# Nanobody design against an SH3 domain-containing protein from Mannheimia

The target, an SH3 domain-containing protein from Mannheimia (possibly a single domain of it): MKLKITVDHKGEGAFPLFKQGSKIHLGKECDRYPNWFSCEIAGYTTYVPRHFVAQGKLLCDYNPTELAVKKDEIVNLIELCYGWAIVERDKDVGWLPCDILISNI

The starting nanobody, numbered sequentially along its chain: QVQLQESGGGLVQAGGSLRLSCAASGSIISDGSVTWYRQAPGKQREWVATMFLSGRKLYASSVEGRFTLSRDNAKNTVYLQMNSLKPEDTAVYYCNLMTLNDDYWGQGTQVTVSS

Folding the sequences together gives this model.
């Protein structure tokens, strides 16, 4: 599915790929984005979707890095998770909030 | 208009199997993420499993190894195969379709596992 960017997004973070099974310590749920939790993993502080974690471990590989995009760019939708999306632009992959994305039908 | 229809619930003995279906109309099921939740009487709704639009699957630890998600895009349906059922799996099961714009819920299907 192709999506259009409605507002510039300055992408945050430069995180490595965290591997499935990695130890992760959950903090508080994010107020703005329900089901997202602050976390500590491999010396980084970031956010993780609630259901990516069980019993203090990642259930899947996870890179929380956000994509930097400009208004009116076209991206391909890869995944949807609790008000955020993983998108692809050419070979770049990263997270964007769904509230800046619209269907490009 | 988007509608979800769950089916496949029923009464089964412990150790048995059921296959739940979540069929969508008015939306393409592979354009969203499908999540199964369950709620037993007097308890909070519990996450069971998620089929992401990419086809990636995650399971709650309580069902891992017993429940399996699959998707049939031609039938616009996600399935939850439930094997080795236990009495504690007794609940109303709900599917949720999370799209870019909105979440949609089915009506629920009752699963009852007798001991």
């Amino acid at each position: 599915m192709k999506l259009k960017i409605t507002v510039d997004h300055k992408g945050e973070g430069a995180f490595p790929l965290f591997k499935q099974g990695s130890k992760i310590h959950l903090g508080k749920e994010c107020d703005r984005y329900p089901n997202w939790f602050s976390c500590e993993i491999a010396g980084y502080t970031t956010y993780v979707p609630r259901h990516f974690v069980a019993q203090g471990k990642l259930l899947c590989d996870y890179n929380p890095t956000e994509l930097a995009v400009k208004k009116d760019e076209i991206v391909n939708l890869i995944e949807l998770c609790y008000g955020w999306a993983i998108v692809e632009r050419d070979k770049d992959v990263g997270w964007l909030p769904c509230d800046i994305l619209i269907s490009n039908i | 208009q988007v509608q979800l229809q769950e089916s496949g619930g029923g009464l089964v003995q412990a150790g048995g199997s059921l296959r739940l279906s979540c069929a969508a109309s008015g939306s393409i099921i592979s354009d969203g993420s499908v999540t199964w939740y369950r709620q037993a009487p007097g308890k909070q709704r519990e996450w069971v499993a998620t089929m992401f639009l990419s086809g990636r699957k995650l399971y709650a630890s309580s069902v891992e190894g017993r429940f399996t998600l699959s998707r049939d895009n031609a039938k616009n349906t996600v399935y939850l195969q439930m094997n080795s059922l236990k009495p504690e799996d007794t609940a109303v099961y709900y599917c949720n379709l999370m799209t870019l714009n909105d979440d949609y819920w089915g009506q629920g299907t009752q699963v009852t596992v007798s001991s």

All structures and changes in binding described here were predicted computationally, not observed in experiments.

## Design 1

The nanobody's CDR1 received Asp31→Leu, Gly32→Val and Ser33→Trp, and the design scored far below the starting sequence, which remained the running best. Asp31 had rested against the target's Met1, Gly32 had grazed its Leu80, and Ser33 had hydrogen-bonded to the Leu80 backbone. The variant could not be placed reliably. Bulkier side chains may have crowded this close approach, and tryptophan lacks serine's hydroxyl.

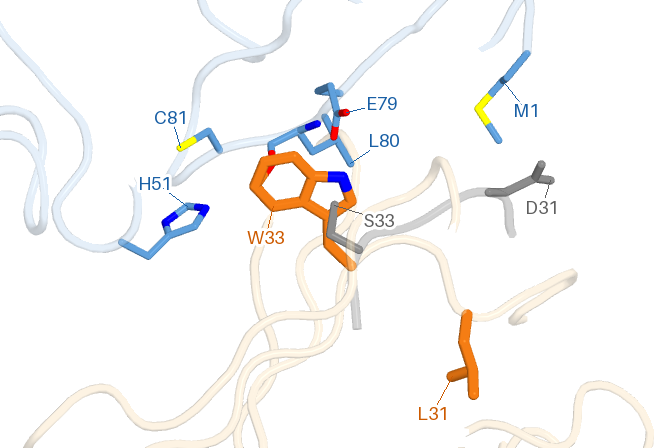
Ser33→Trp and Asp31→Leu near target Met1 and Leu80, with old side chains gray, new ones orange and target residues blue. In every panel, a dashed line is a polar contact in that particular model; the text follows the consensus of the predictions, so the two can differ.

## Design 2

With Asp31→Glu, Leu53→Val and Leu100→Lys, the predicted effect was strongly negative, and no dependable pose emerged. Leu53 in CDR2 had lain along the target strand from Leu77 to Leu80, while Leu100 in CDR3 had sat among target Leu3, Cys98, Leu101 and Ile102. Burying a charge in that hydrophobic patch was a plausible cost, although it was not tested alone.

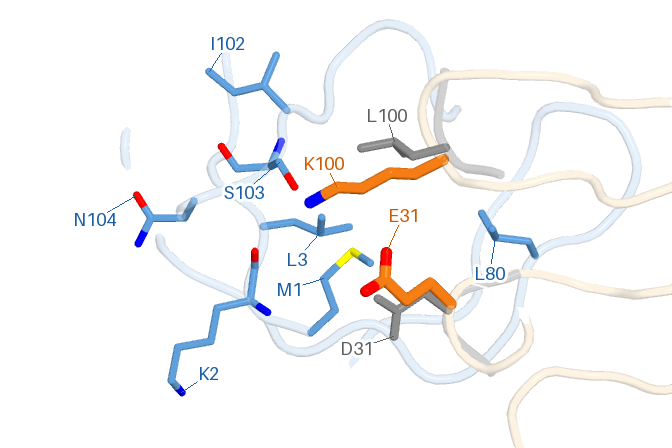
Leu100→Lys and Asp31→Glu, laid onto the earlier pose, near target Met1, Leu3 and Ile102.

## Design 3

Ser33→Phe, Leu58→Gly and Leu100→Ala together ranked far worse than the start, leaving the binding mode uncertain. Leu58 in CDR2 had covered target Phe52, Leu59 and Cys60. Glycine there and alanine at 100 removed nonpolar surface from separate patches, while phenylalanine removed the hydroxyl at 33; any of these could have contributed.

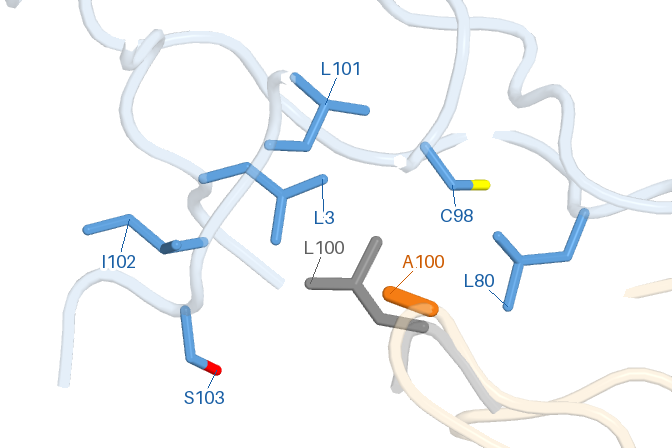
Leu100→Ala, laid onto the earlier pose, near target Leu3, Cys98, Leu101 and Ile102.

## Design 4

The single change Leu100→Phe scored below the start. The ring kept leucine's partners and also reached target Leu80, but the nanobody's Met98 lost its hold on target Cys81 and Tyr82. The larger residue apparently gained local contact at the expense of the seating of CDR3.

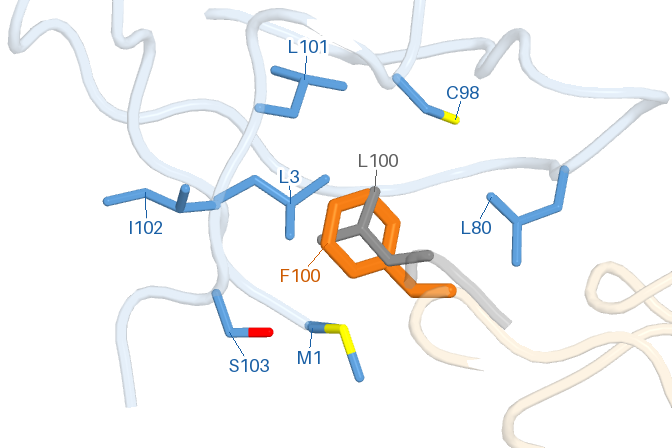
Leu100→Phe among target Leu3, Leu80, Cys98, Leu101 and Ile102.

## Design 5

Met98→Glu improved the modelled interface, and this design became the running best. Like methionine, glutamate lay against target Cys81 and Tyr82, but it added hydrogen bonds to the backbone of Tyr82 and Gly83. A carboxylate can accept bonds from exposed loop amides, which probably explains the gain from a side chain of similar reach.

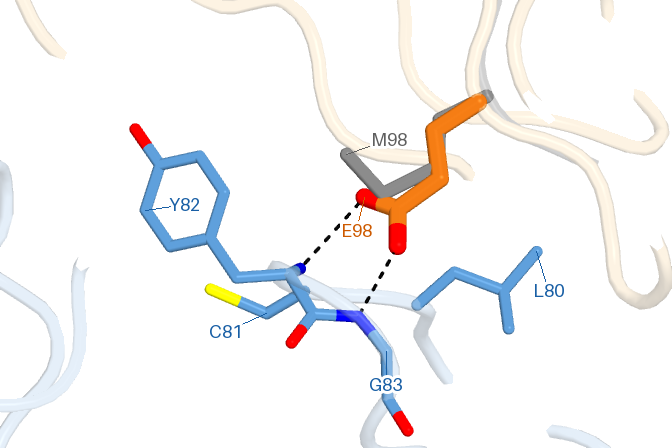
Met98→Glu beside target Leu80, Cys81, Tyr82 and Gly83.

## Design 6

Ser33→Thr, Phe52→Leu and Leu58→Phe ranked better than Design 5 and were carried forward. Thr33 preserved the bond to the target's Leu80 backbone. Leu52 stayed against target Glu79 but exchanged Phe52 and Cys81 for His51, which Phe58 and the unchanged Thr50 now also touched.

The backbones of the nanobody's Leu53 and Ser54 gained hydrogen bonds to target Glu79, while Arg56 lost its salt bridge to that residue and Glu98 drew away from Cys81. The smaller residue at 52 may have let CDR2 settle around the carboxylate.

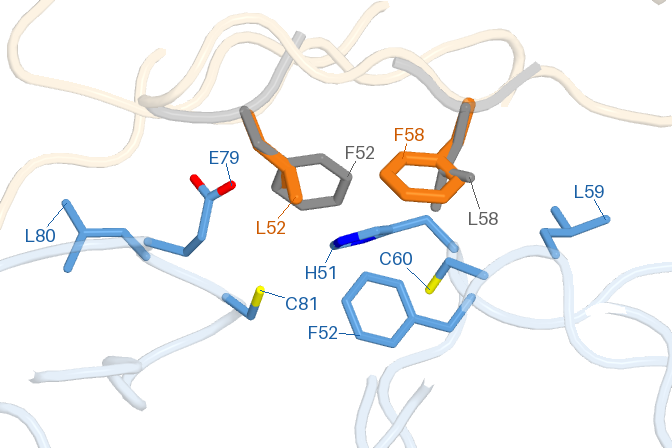
Leu58→Phe and Phe52→Leu near target His51, Phe52, Leu59 and Glu79.

## Design 7

Under Leu52→Phe, Ser54→Thr, Glu98→Arg and Leu100→Phe, the modelled interface deteriorated sharply from Design 6, and no reliable complex was obtained. Arginine could not accept the hydrogen bonds that Glu98 had received from the target's backbone, and Phe100 had already been unfavorable alone. The other changes altered the loop holding target Glu79.

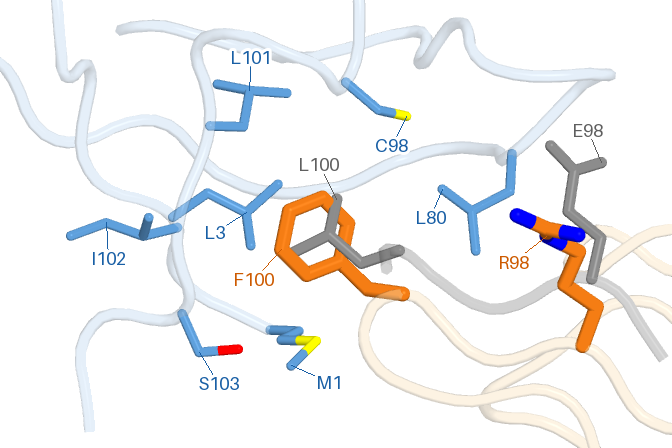
Leu100→Phe and Glu98→Arg with target Leu3, Leu80, Leu101 and Ile102.

## Design 8

Asp31→Asn, Leu52→Phe, Leu53→Ile and Ser54→Thr scored far below the running best. Asn31 still touched target Met1, and Thr54 kept a side-chain bond to target Glu79, but the backbone bonds from positions 53 and 54 disappeared. The restored phenylalanine left target His51 for Phe52, Leu80 and Cys81, and the nanobody's Thr50 also lost His51. The ring or the β-branched residues beside it may have displaced the loop.

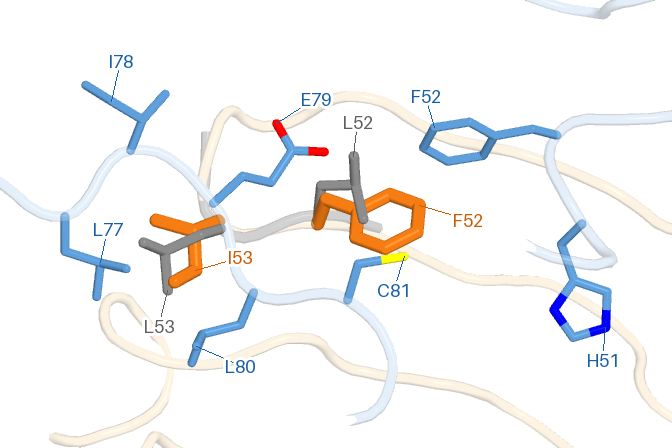
Leu52→Phe and Leu53→Ile near target His51, Phe52 and Leu77 to Cys81.

## Design 9

The predicted effect of Arg56→Ile, Tyr59→Lys, Glu98→Thr and Thr99→Ser was strongly negative. Positions 56, 59 and 99 had made only marginal contact, whereas Glu98 had bonded to the backbone of target Tyr82 and Gly83. Threonine, probably too short to reach that loop, merely brushed Leu80. The nanobody's Thr50 and Leu52 also parted from target His51.

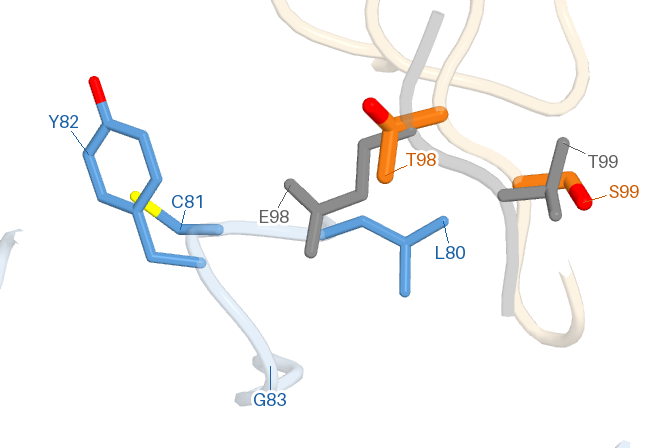
Glu98→Thr and Thr99→Ser beside target Leu80 to Gly83.

## Design 10

Leu52→Ile, Arg56→Asp, Phe58→Pro and Tyr59→His ranked far worse than Design 6 and gave no trustworthy pose. Phe58 had spanned target His51, Phe52, Leu59 and Cys60. Proline offered less surface and could have distorted the nanobody's strand, while Asp56 may have been repelled by target Glu79.

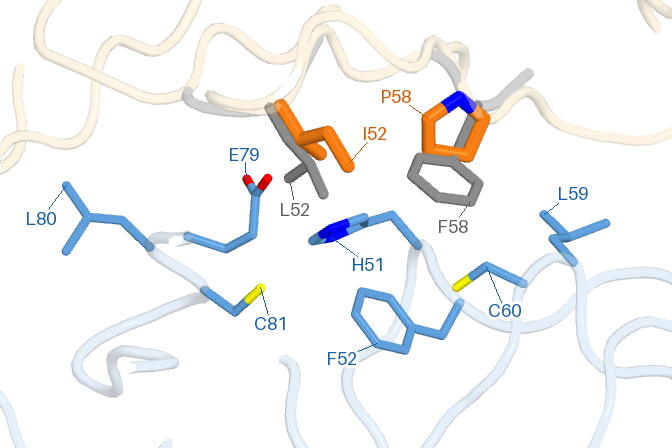
Leu52→Ile and Phe58→Pro near target His51, Phe52, Leu59 and Glu79.

## Design 11

Leu53→Ser, Ser54→Asp and Tyr59→His likewise scored far below the running best, with no convincing placement on the target. Serine gave up the hydrophobic side chain that had met target Leu77. Aspartate replaced a hydroxyl bonded to target Glu79 with a like charge, making repulsion a reasonable suspicion.

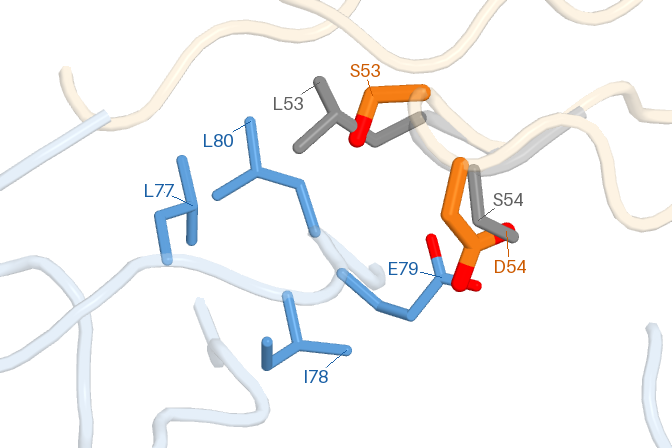
Leu53→Ser and Ser54→Asp, laid onto the earlier pose, beside target Leu77 to Leu80.

## Design 12

Phe58→Leu alone ranked about level with Design 6, which was retained. Leucine lost target His51 but kept Phe52, Leu59 and Cys60, and the nanobody's Arg56 closed on Cys60. The site thus seemed to accept either hydrophobic residue, suggesting that the gain in Design 6 owed more to the changes at 33 or 52.

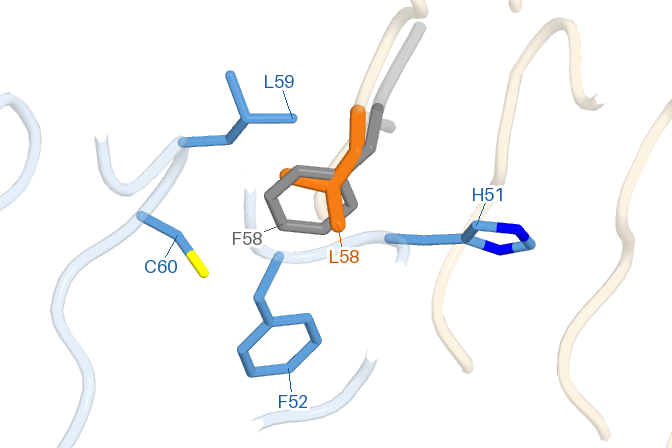
Phe58→Leu against target His51, Phe52, Leu59 and Cys60.

## Design 13

Thr50→Ile, Leu100→Ile, Asn101→Asp and Asp103→Ser scored above Design 6, making this the running best. Ile50 in CDR2 kept target His51 and extended to Tyr82. Ile100 stayed with target Leu3, Cys98 and Leu101 but released Ile102. The nanobody's Asp101 only skimmed target Ser103, and its own Ser103 made no lasting contact.

The framework also gained hydrogen bonds, from Tyr37 to target Asn35 and from Trp47 to target Tyr82, and Glu98 reached target Leu80. Nonpolar support from Ile50 may have steadied the tyrosine ring, but no change was isolated.

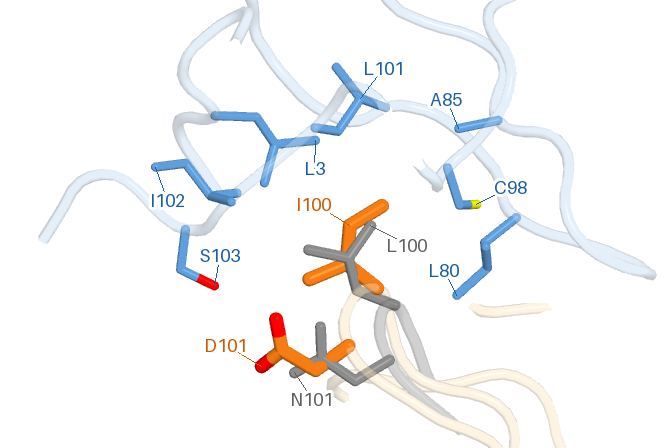
Leu100→Ile and Asn101→Asp near target Leu3, Cys98, Leu101 and Ser103.

## Design 14

With Phe58→Leu, Thr99→Leu and Asp101→Gly, the modelled interface deteriorated relative to Design 13. Leu58 kept all the ring's partners, Leu99 remained at the margin of target Leu80, and Gly101 lost the faint contact with target Ser103. Further away, both new framework hydrogen bonds vanished, as did the contact of Ile50 with target Tyr82. Since Leu58 had been neutral earlier, an altered CDR3 conformation was a possible cause.

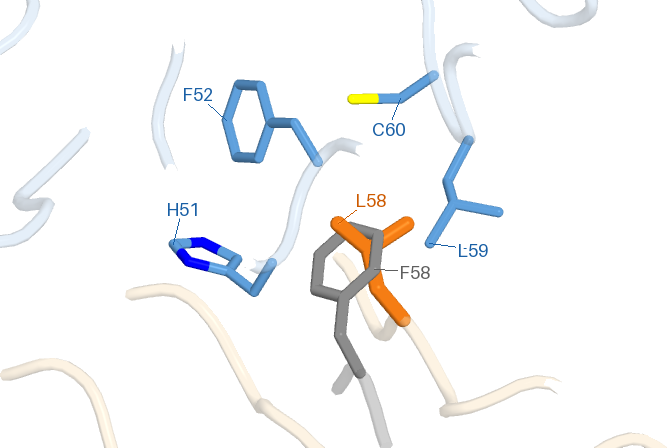
Phe58→Leu beside target His51, Phe52, Leu59 and Cys60.

## Design 15

Thr33→Phe, Ser54→His and Ile100→Phe had a large negative predicted effect. Phe33 lay across target Leu80, Cys81 and Tyr82 but lacked the backbone bond. His54 abandoned target Glu79 for Ile78, and Phe100 left target Cys98 while reaching Met1, Ile102 and Ser103. The framework bonds were again lost, so the broader contact of the rings evidently did not compensate for the polar interactions removed.

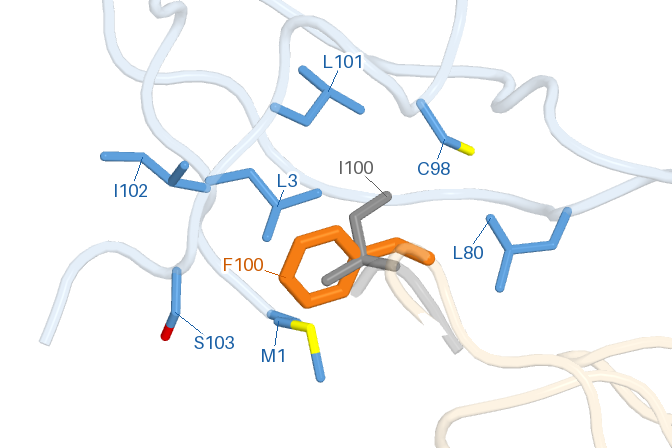
Ile100→Phe near target Met1, Leu3, Leu101, Ile102 and Ser103.

## Design 16

Thr33→Tyr, Ile50→His and Ser54→Lys ranked far worse than the running best. Tyr33 bonded to the backbone of target Tyr82 instead of Leu80, and His50 kept target His51 but lost Tyr82. Despite its complementary charge, Lys54 formed no salt bridge with target Glu79, holding it only through the backbone. The framework bonds disappeared too, perhaps because the larger residues crowded target Tyr82.

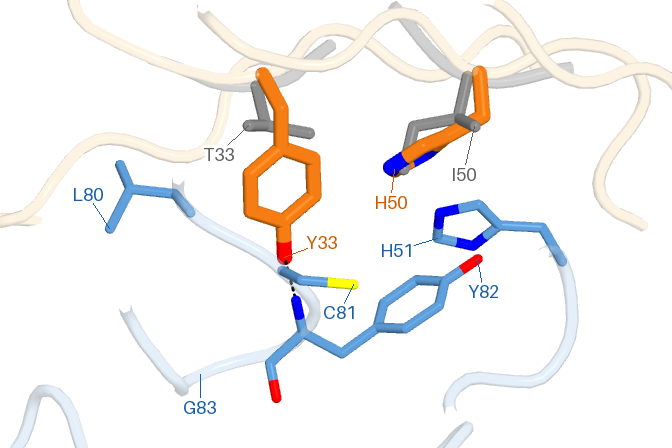
Thr33→Tyr and Ile50→His near target His51 and Leu80 to Gly83.

## Design 17

After Thr33→Asp, Ile50→Thr and Phe58→Leu, the modelled interface deteriorated markedly. Asp33 touched target Leu80 without bonding to it, as expected if the partner was a backbone carbonyl needing a donor. Thr50 lost target Tyr82 and scarcely reached His51, which Leu58 also left. The framework bonds broke, and Trp47 withdrew from target Arg50. Threonine at 50 and leucine at 58 had coexisted without penalty in Design 12, which cast particular suspicion on Asp33.

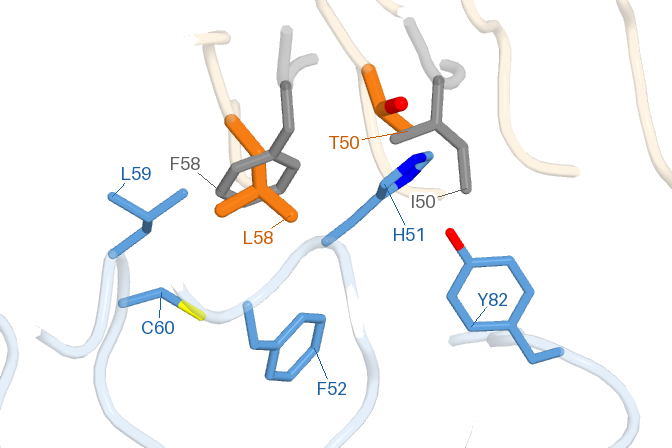
Phe58→Leu and Ile50→Thr near target His51, Phe52 and Tyr82.

## Design 18

Leu52→Ile, Ser54→Asp, Glu98→Arg and Ile100→Phe scored far below Design 13, and the complex could not be modelled with confidence. The design combined likely liabilities met earlier: an acid facing target Glu79, a base replacing the acceptor at the target's Tyr82–Gly83 loop, and a ring at 100. Their separate shares could not be assigned.

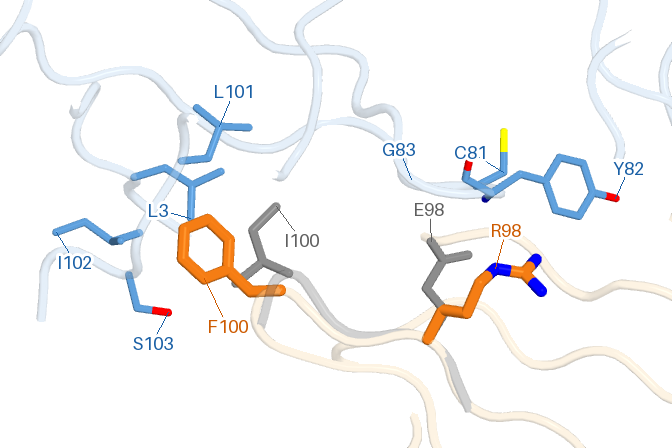
Glu98→Arg and Ile100→Phe, laid onto the earlier pose, near target Leu3, Tyr82, Gly83 and Leu101.

## Design 19

Asp31→Leu, Phe58→Leu and Asp101→Gly ranked far worse than the running best. Leu31 hardly met target Met1, Leu58 kept only target Phe52 and Cys60, and Gly101 made no stable contact. Ile100 gained target Leu77, but the framework bonds and the contact of Ile50 with target Tyr82 were lost, as in Design 14, which also carried Gly101. The contacts did not clearly explain why this decline was larger.

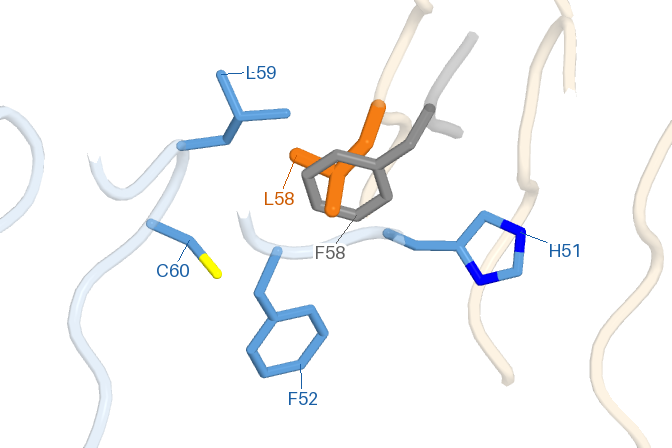
Phe58→Leu with target His51, Phe52, Leu59 and Cys60.

## The best design and what the predictions favored

Design 13 was the best overall, scoring far above the start with a confidently predicted interface. It differed from the start by Ser33→Thr, Thr50→Ile, Phe52→Leu, Leu58→Phe, Met98→Glu, Leu100→Ile, Asn101→Asp and Asp103→Ser.

Its sequence was: QVQLQESGGGLVQAGGSLRLSCAASGSIISDGTVTWYRQAPGKQREWVAIMLLSGRKFYASSVEGRFTLSRDNAKNTVYLQMNSLKPEDTAVYYCNLETIDDSYWGQGTQVTVSS

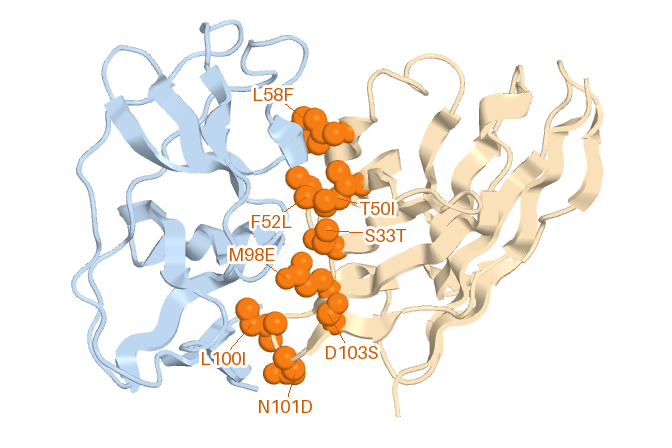
The final complex, with the target pale blue, the nanobody pale orange and side chains differing from the start as orange spheres.

The predictions favored a binder that made precise hydrogen bonds along the target's Glu79 to Gly83 segment. Glutamate at nanobody position 98, bonding to the Tyr82 and Gly83 backbone, was the only gain traced to a single change. A small hydroxyl residue at 33 served the target's Leu80 backbone, while Ser54 and the backbone of positions 53 and 54 held its Glu79.

Around these bonds, the models preferred moderately sized hydrophobic side chains: leucine or isoleucine at 100 for target Leu3, Cys98 and Leu101; Leu53 for Leu77; Leu52 for His51 and Glu79; and Ile50 for His51 and Tyr82. Position 58 accepted phenylalanine or leucine against target Phe52, Leu59 and Cys60. Asp31 stayed beside target Met1, and framework Tyr37 and Trp47 completed the interface by bonding to target Asn35 and Tyr82.

Phenylalanine at 100 was disfavored even alone. The other warnings came from combined changes and were less certain: aromatic or acidic residues at 33, replacement of Ser54, arginine or threonine at 98, lysine or alanine at 100, glycine or proline at 58, and glycine at 101. In general, the predictions went against added bulk that displaced the hydrogen bonds, even where it touched more of the target.